The surface covered by this nanobody (VHH) lies on an ABM domain-containing protein from Streptomycetaceae. It combines a helical face, rich in charged side chains, with a neighbouring stretch of beta strand.

Target sequence: MFARLSTYQGSPVPSEGDLGAHSEEIVRQVQDAPGFRGVYYLVDRATGEAKSLTLWEDEQSMRDSEELAHRIREETARREGQQVVTVEHFEVGFSHLGP

Starting nanobody: EVQLVESGGGVVQPGGSLRLSCAASGFTDTSGAMYWYRQAAGIERELIASISSGGSALYVDSVKGRFTISRDNSENTMYLQMNSLRAEDTGLYYCAKYDRIRPPSPYGLYKIQLVWGQGTLVTVSS

Modelled complex:
Amino acid sequence: MFARLSTYQGSPVPSEGDLGAHSEEIVRQVQDAPGFRGVYYLVDRATGEAKSLTLWEDEQSMRDSEELAHRIREETARREGQQVVTVEHFEVGFSHLGP
Amino acid sequence: EVQLVESGGGVVQPGGSLRLSCAASGFTDTSGAMYWYRQAAGIERELIASISSGGSALYVDSVKGRFTISRDNSENTMYLQMNSLRAEDTGLYYCAKYDRIRPPSPYGLYKIQLVWGQGTLVTVSS
Repeated sequence: MFARLSTYQGSPVPSEGDLGAHSEEIVRQVQDAPGFRGVYYLVDRATGEAKSLTLWEDEQSMRDSEELAHRIREETARREGQQVVTVEHFEVGFSHLGP
Repeated sequence: EVQLVESGGGVVQPGGSLRLSCAASGFTDTSGAMYWYRQAAGIERELIASISSGGSALYVDSVKGRFTISRDNSENTMYLQMNSLRAEDTGLYYCAKYDRIRPPSPYGLYKIQLVWGQGTLVTVSS
């Protein structure tokens, strides 16, 4: 399993309550991408930093999603008044989600 | 050294046409996606068109039917044919492409950075 980690920084700290709609929009855009396995959207409300972690079945599906990911990052940054800082790619060495 | 160089900007009347070019050099992945952006005065850059390595194009609604993106991978060049130009199309036009950057150590699989050209000015004026 492979991961793309996108880091955002910007002026406004997202308020509580808006994350649900944002999460649904991200899922709607990526859910049908071949090899898509999941997404986490991580926020630090004190600093306004955010990170999007998308999970992919294999390296090829992660690479094939690059153009879609670019569009989503641009739309997310514009909508939230943020800028994309880094885009990093990893193999998932270990994962475990509790019940 | 990676570089993107735009050309083909100029002054045209409303309804006119221009063809922009973006020459890429020094990129490790010569077949990766390429992007056209524009920036009107006082506005942030906006993505207007993209072309995949296989030549599939996507457009924002404001340019669909008027602009055509294309590429020649043997020349590492992307084009933007702009027809039926309007006053709101006035701005700086930038091309962009990701360059693959490895971490300084073997700890990350890879990192990408968006590379920008210097821009070419398009003015639509009556």

All structures and binding effects here are computed rather than measured, and they may be mistaken. Each design mutates the working design, the best nanobody so far.

## Design 1

Q: What does R100P do in CDR3?

A: It is predicted to be very damaging. The binder's Arg100 sits near the like charge of target Arg63. Proline removes that repulsion, yet the nanobody can no longer be placed reliably, perhaps because proline's ring distorts the loop.

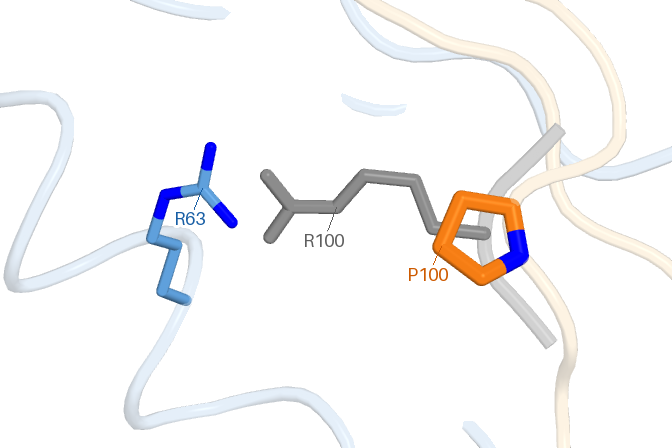
R100P beside target Arg63, with the old side chain gray, the new one orange and target residues blue. In every panel, a dashed line is a polar contact in that particular model; some don't hold up in repeat predictions, and the text doesn't count them.

## Design 2

Q: How does S50R/Y98K fare?

A: It is a far poorer predicted binder. Ser50 in CDR2 hydrogen-bonds to target Glu67, and Tyr98 in CDR3 to target His70 and Arg73. With two long, positive replacements, no dependable binding mode emerges, and either could be responsible.

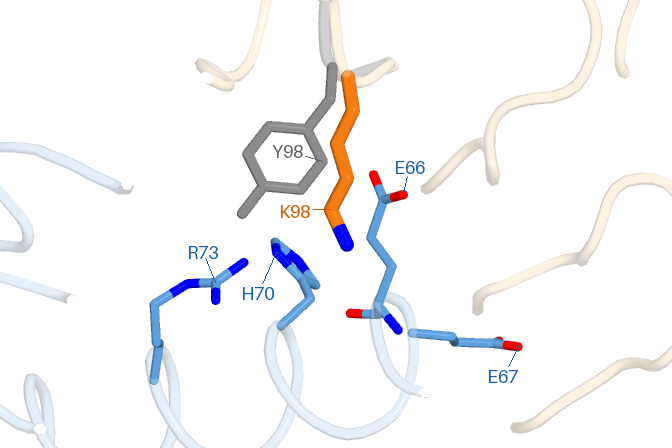
Y98K, laid onto the earlier design's pose, with target Glu66, Glu67, His70 and Arg73.

## Design 3

Q: What follows from Y35S in CDR1?

A: It is expected to hurt greatly. The binder's Tyr35 rests against target His70. Serine is probably too small to supply that contact, and the modelled complex becomes uncertain.

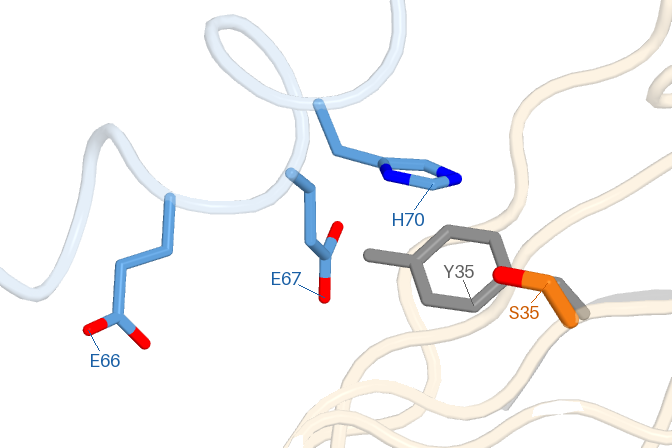
Y35S with target Glu66, Glu67 and His70.

## Design 4

Q: And Y35Q, at the same position?

A: The predicted effect is strongly negative, with no trustworthy placement. Glutamine is longer than serine but still lacks the ring that appears to suit target His70.

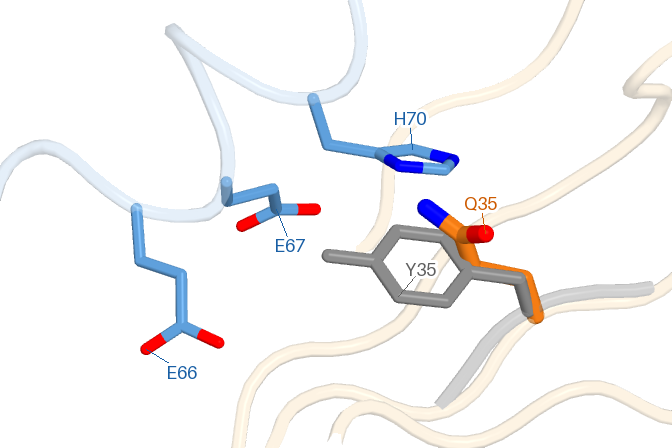
Y35Q, overlaid on the earlier design's pose, with target Glu66, Glu67 and His70.

## Design 5

Q: What happens with R100P/I112E?

A: The pair is inferior by the score. Besides putting proline near target Arg63, it places a charge where CDR3's Ile112 lies against target Val87 and His89. The pose is unreliable, so a milder loss than with R100P alone is weak evidence of any rescue.

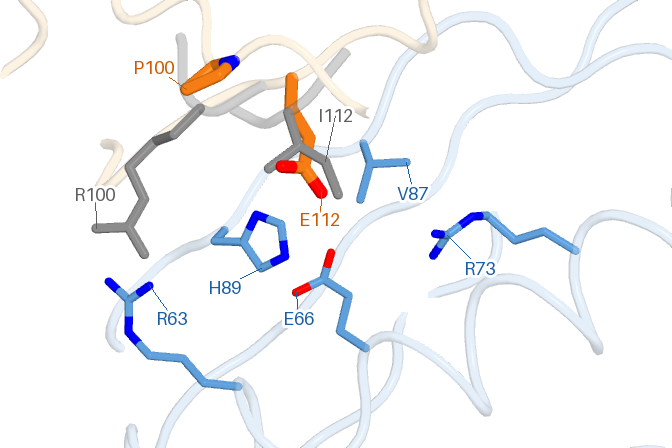
R100P/I112E with target Arg63, Glu66, Arg73, Val87 and His89.

## Design 6

Q: What does G108S do in CDR3?

A: It is predicted to be advantageous and joins the working design. Glycine only grazes target His89, whereas serine hydrogen-bonds to that residue's backbone and leans on target Phe90, plausibly securing the loop against the strand. The binder's Tyr98 also gains contact with target Glu66.

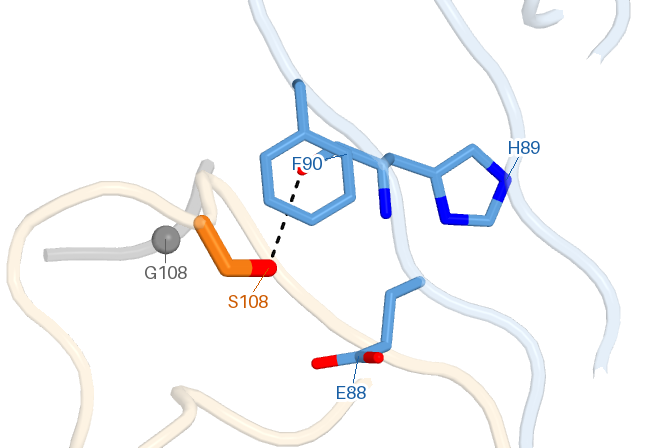
G108S with target Glu88, His89 and Phe90.

## Design 7

Q: How does L58W in CDR2 compare?

A: It is superior by the score and is carried forward. Both leucine and tryptophan lie against target Arg71. The broad aromatic ring may simply be a better partner for arginine's long chain and flat, charged tip.

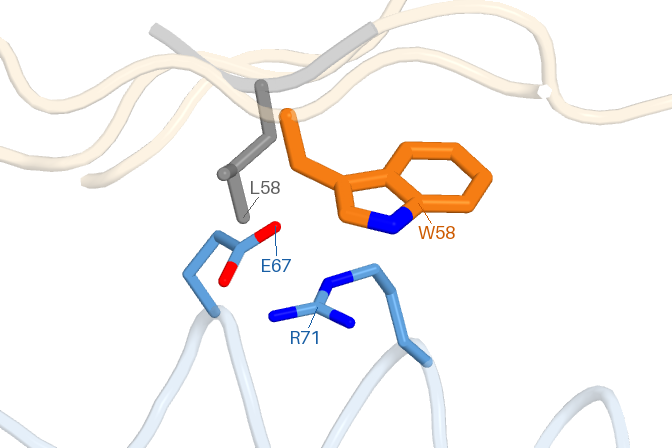
L58W with target Glu67 and Arg71.

## Design 8

Q: What comes of R100Q?

A: It is predicted to be tolerated, ranking about level, and is not kept. Glutamine exchanges the like-charge pairing with target Arg63 for a hydrogen bond, and the binder's Tyr110 gains contact with target Met62 and Arg63. These contacts look favorable and leave the lack of improvement unexplained.

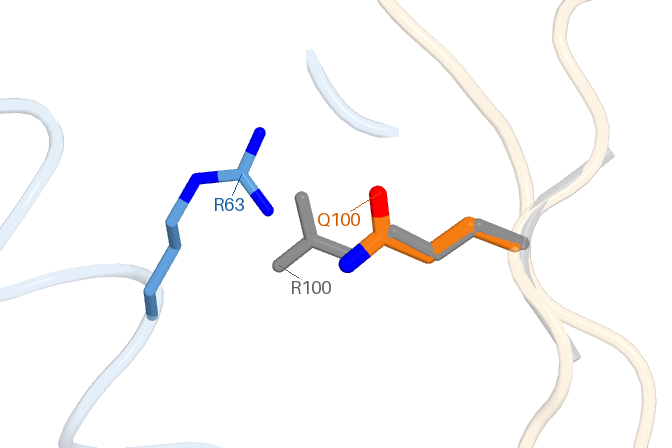
R100Q with target Arg63.

## Design 9

Q: What is the effect of Y35L/L109Y?

A: It is expected to hurt. Leu35 retains contact with target His70 but loses target Glu67, which tyrosine touches in the working design. In CDR3, Leu109 nestles against target Phe2, His89 and Phe90 and pairs with the His89 backbone. Tyrosine keeps only the Phe90 contact, while adding a hydrogen bond to target Glu88. The binder's Ser108 and Leu114 also lose packing. Neither mutation can be blamed alone.

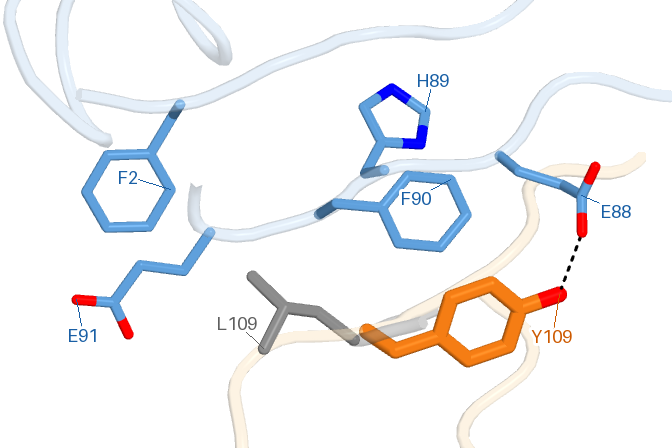
L109Y with target Phe2, Glu88, His89, Phe90 and Glu91.

## Design 10

Q: How does L114Q in CDR3 fare?

A: It is a poorer predicted binder. Leucine sits against target His70, which glutamine hardly reaches, suggesting that nonpolar cover for this histidine matters.

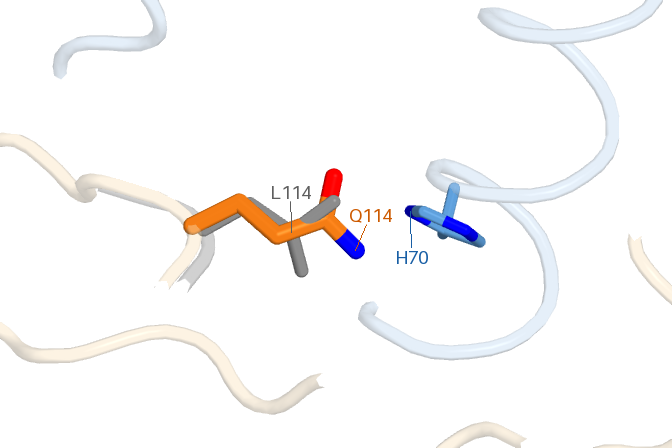
L114Q with target His70.

## Design 11

Q: What about Y110I/L114F?

A: The pair is far inferior by the score. Ile110 preserves backbone pairing with target His89 but gives up tyrosine's packing and additional hydrogen bond there, while Phe114 still meets target His70. The binder's Leu109 loses target Phe2 and its own backbone bond to His89. New contacts, including one from binder Arg100 to that histidine, apparently cannot compensate. Either mutation may unsettle the loop.

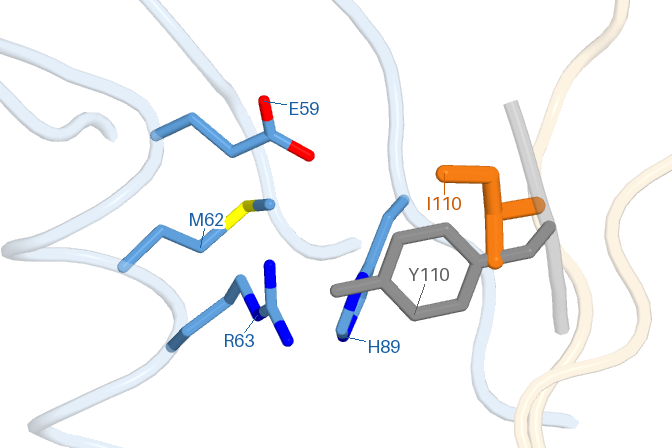
Y110I with target Glu59, Met62, Arg63 and His89.

## Design 12

Q: What does Y35R do?

A: It is predicted to be severely damaging. Tyrosine lies against target Glu67 and His70, but with arginine no convincing complex forms. Despite the target's nearby glutamates, a positive charge seems no substitute for the ring.

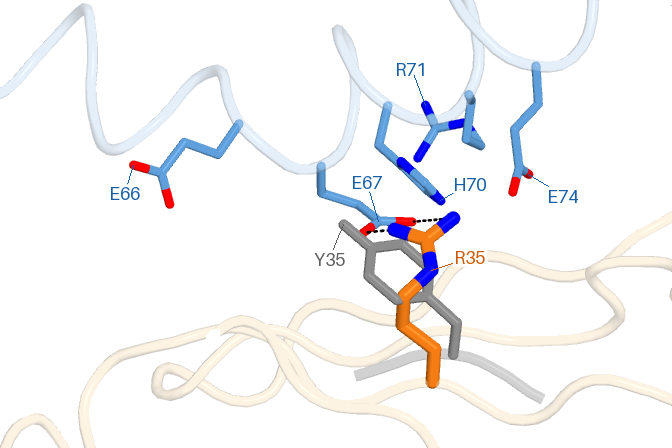
Y35R with target Glu66, Glu67, His70, Arg71 and Glu74.

## Design 13

Q: How does Y35I/Y98N compare?

A: The predicted effect is negative. Ile35 touches target His70 but no longer Glu67. Asn98 scarcely reaches target Glu66, His70 and Arg73, forfeiting tyrosine's packing and hydrogen bonds. Smaller side chains probably cover the helix less well, though their separate costs are unknown.

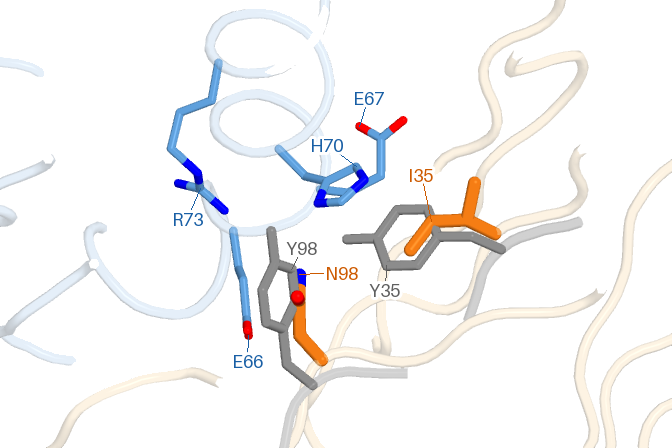
Y35I/Y98N with target Glu66, Glu67, His70 and Arg73.

## Design 14

Q: What does I112E do alone?

A: It is expected to hurt. The backbone bond to target Val87 and the contact with target His89 survive, but packing against Val87 disappears, and the new negative charge lies near target Glu66. The binder's Tyr98 loses contact with Glu66, although its Ala33 gains a hydrogen bond there. Repulsion and lost hydrophobic contact are likely causes.

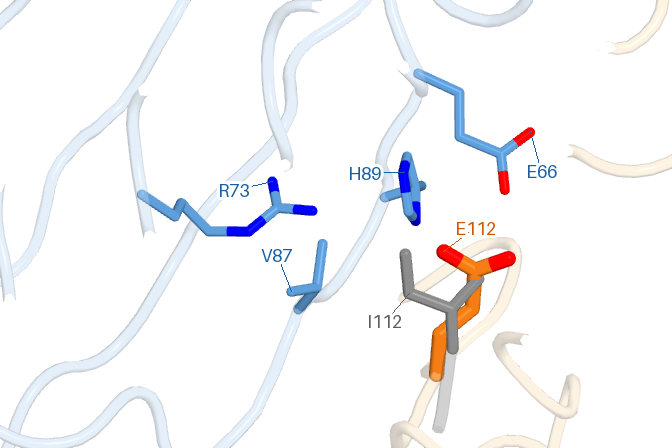
I112E with target Glu66, Arg73, Val87 and His89.

## Design 15

Q: What results from R100E/K111A in CDR3?

A: It is a better predicted binder and becomes the working design. Glu100 turns the like-charge pairing with target Arg63 into a salt bridge. Ala111 touches target Glu88, as lysine does. The binder's Pro104 and Ser105 now engage Glu88 too, and its Tyr110 meets Arg63. Charge matching and extra room for the loop may both contribute, but neither mutation is tested alone.

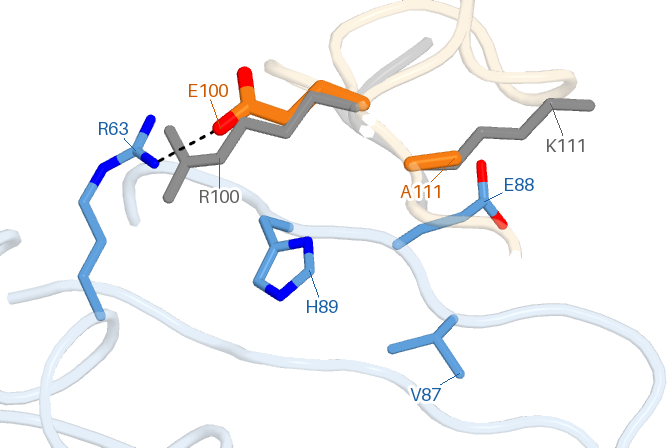
R100E/K111A with target Arg63, Val87, Glu88 and His89.

## Design 16

Q: How does Y107N in CDR3 fare?

A: The predicted effect is roughly neutral, so tyrosine stays. Asparagine settles against target Phe90, which tyrosine only brushes, but this contact seems to add little.

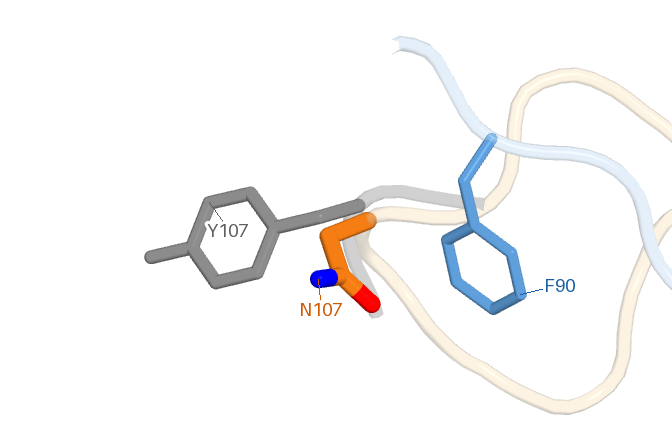
Y107N with target Phe90.

## The resulting design

The best design overall carries G108S/L58W/R100E/K111A. It is a far better predicted binder than the start, and its interface is modelled with confidence.

Final sequence: EVQLVESGGGVVQPGGSLRLSCAASGFTDTSGAMYWYRQAAGIERELIASISSGGSAWYVDSVKGRFTISRDNSENTMYLQMNSLRAEDTGLYYCAKYDEIRPPSPYSLYAIQLVWGQGTLVTVSS

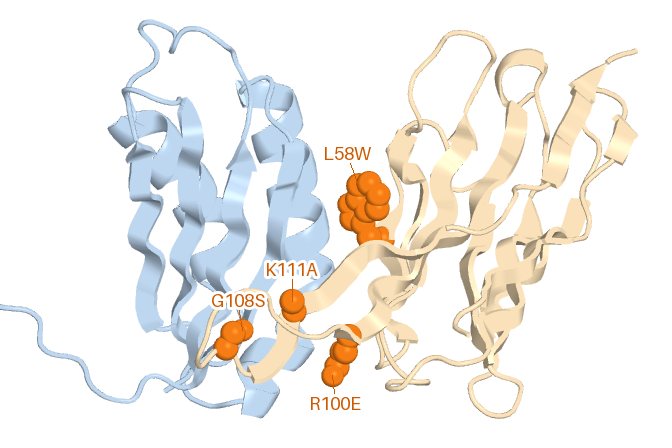
The whole final complex, with the target pale blue, the binder pale orange and side chains that differ from the start as orange spheres.

## What this target wants

Along the helix, the predictions favor aromatic and nonpolar binder side chains: Tyr35, Tyr98 and Leu114 around target His70, and Trp58 against target Arg71. Hydrogen bonds from the binder's Tyr37, Ser50 and Tyr98 accompany this packing. Opposite target Arg63, Glu100 is favored, at least together with a small Ala111.

Along the strand, they favor a CDR3 that pairs backbones with target Val87 and His89. The binder's Ser108 adds a hydrogen bond, while its Leu109, Tyr110 and Ile112 supply packing.

They argue against replacing the binder's Tyr35, and against proline at 100, a negative charge at 112 or glutamine at 114. Changes at binder positions 50, 98, 109 and 110 also deserve caution, although that evidence comes only from paired mutations.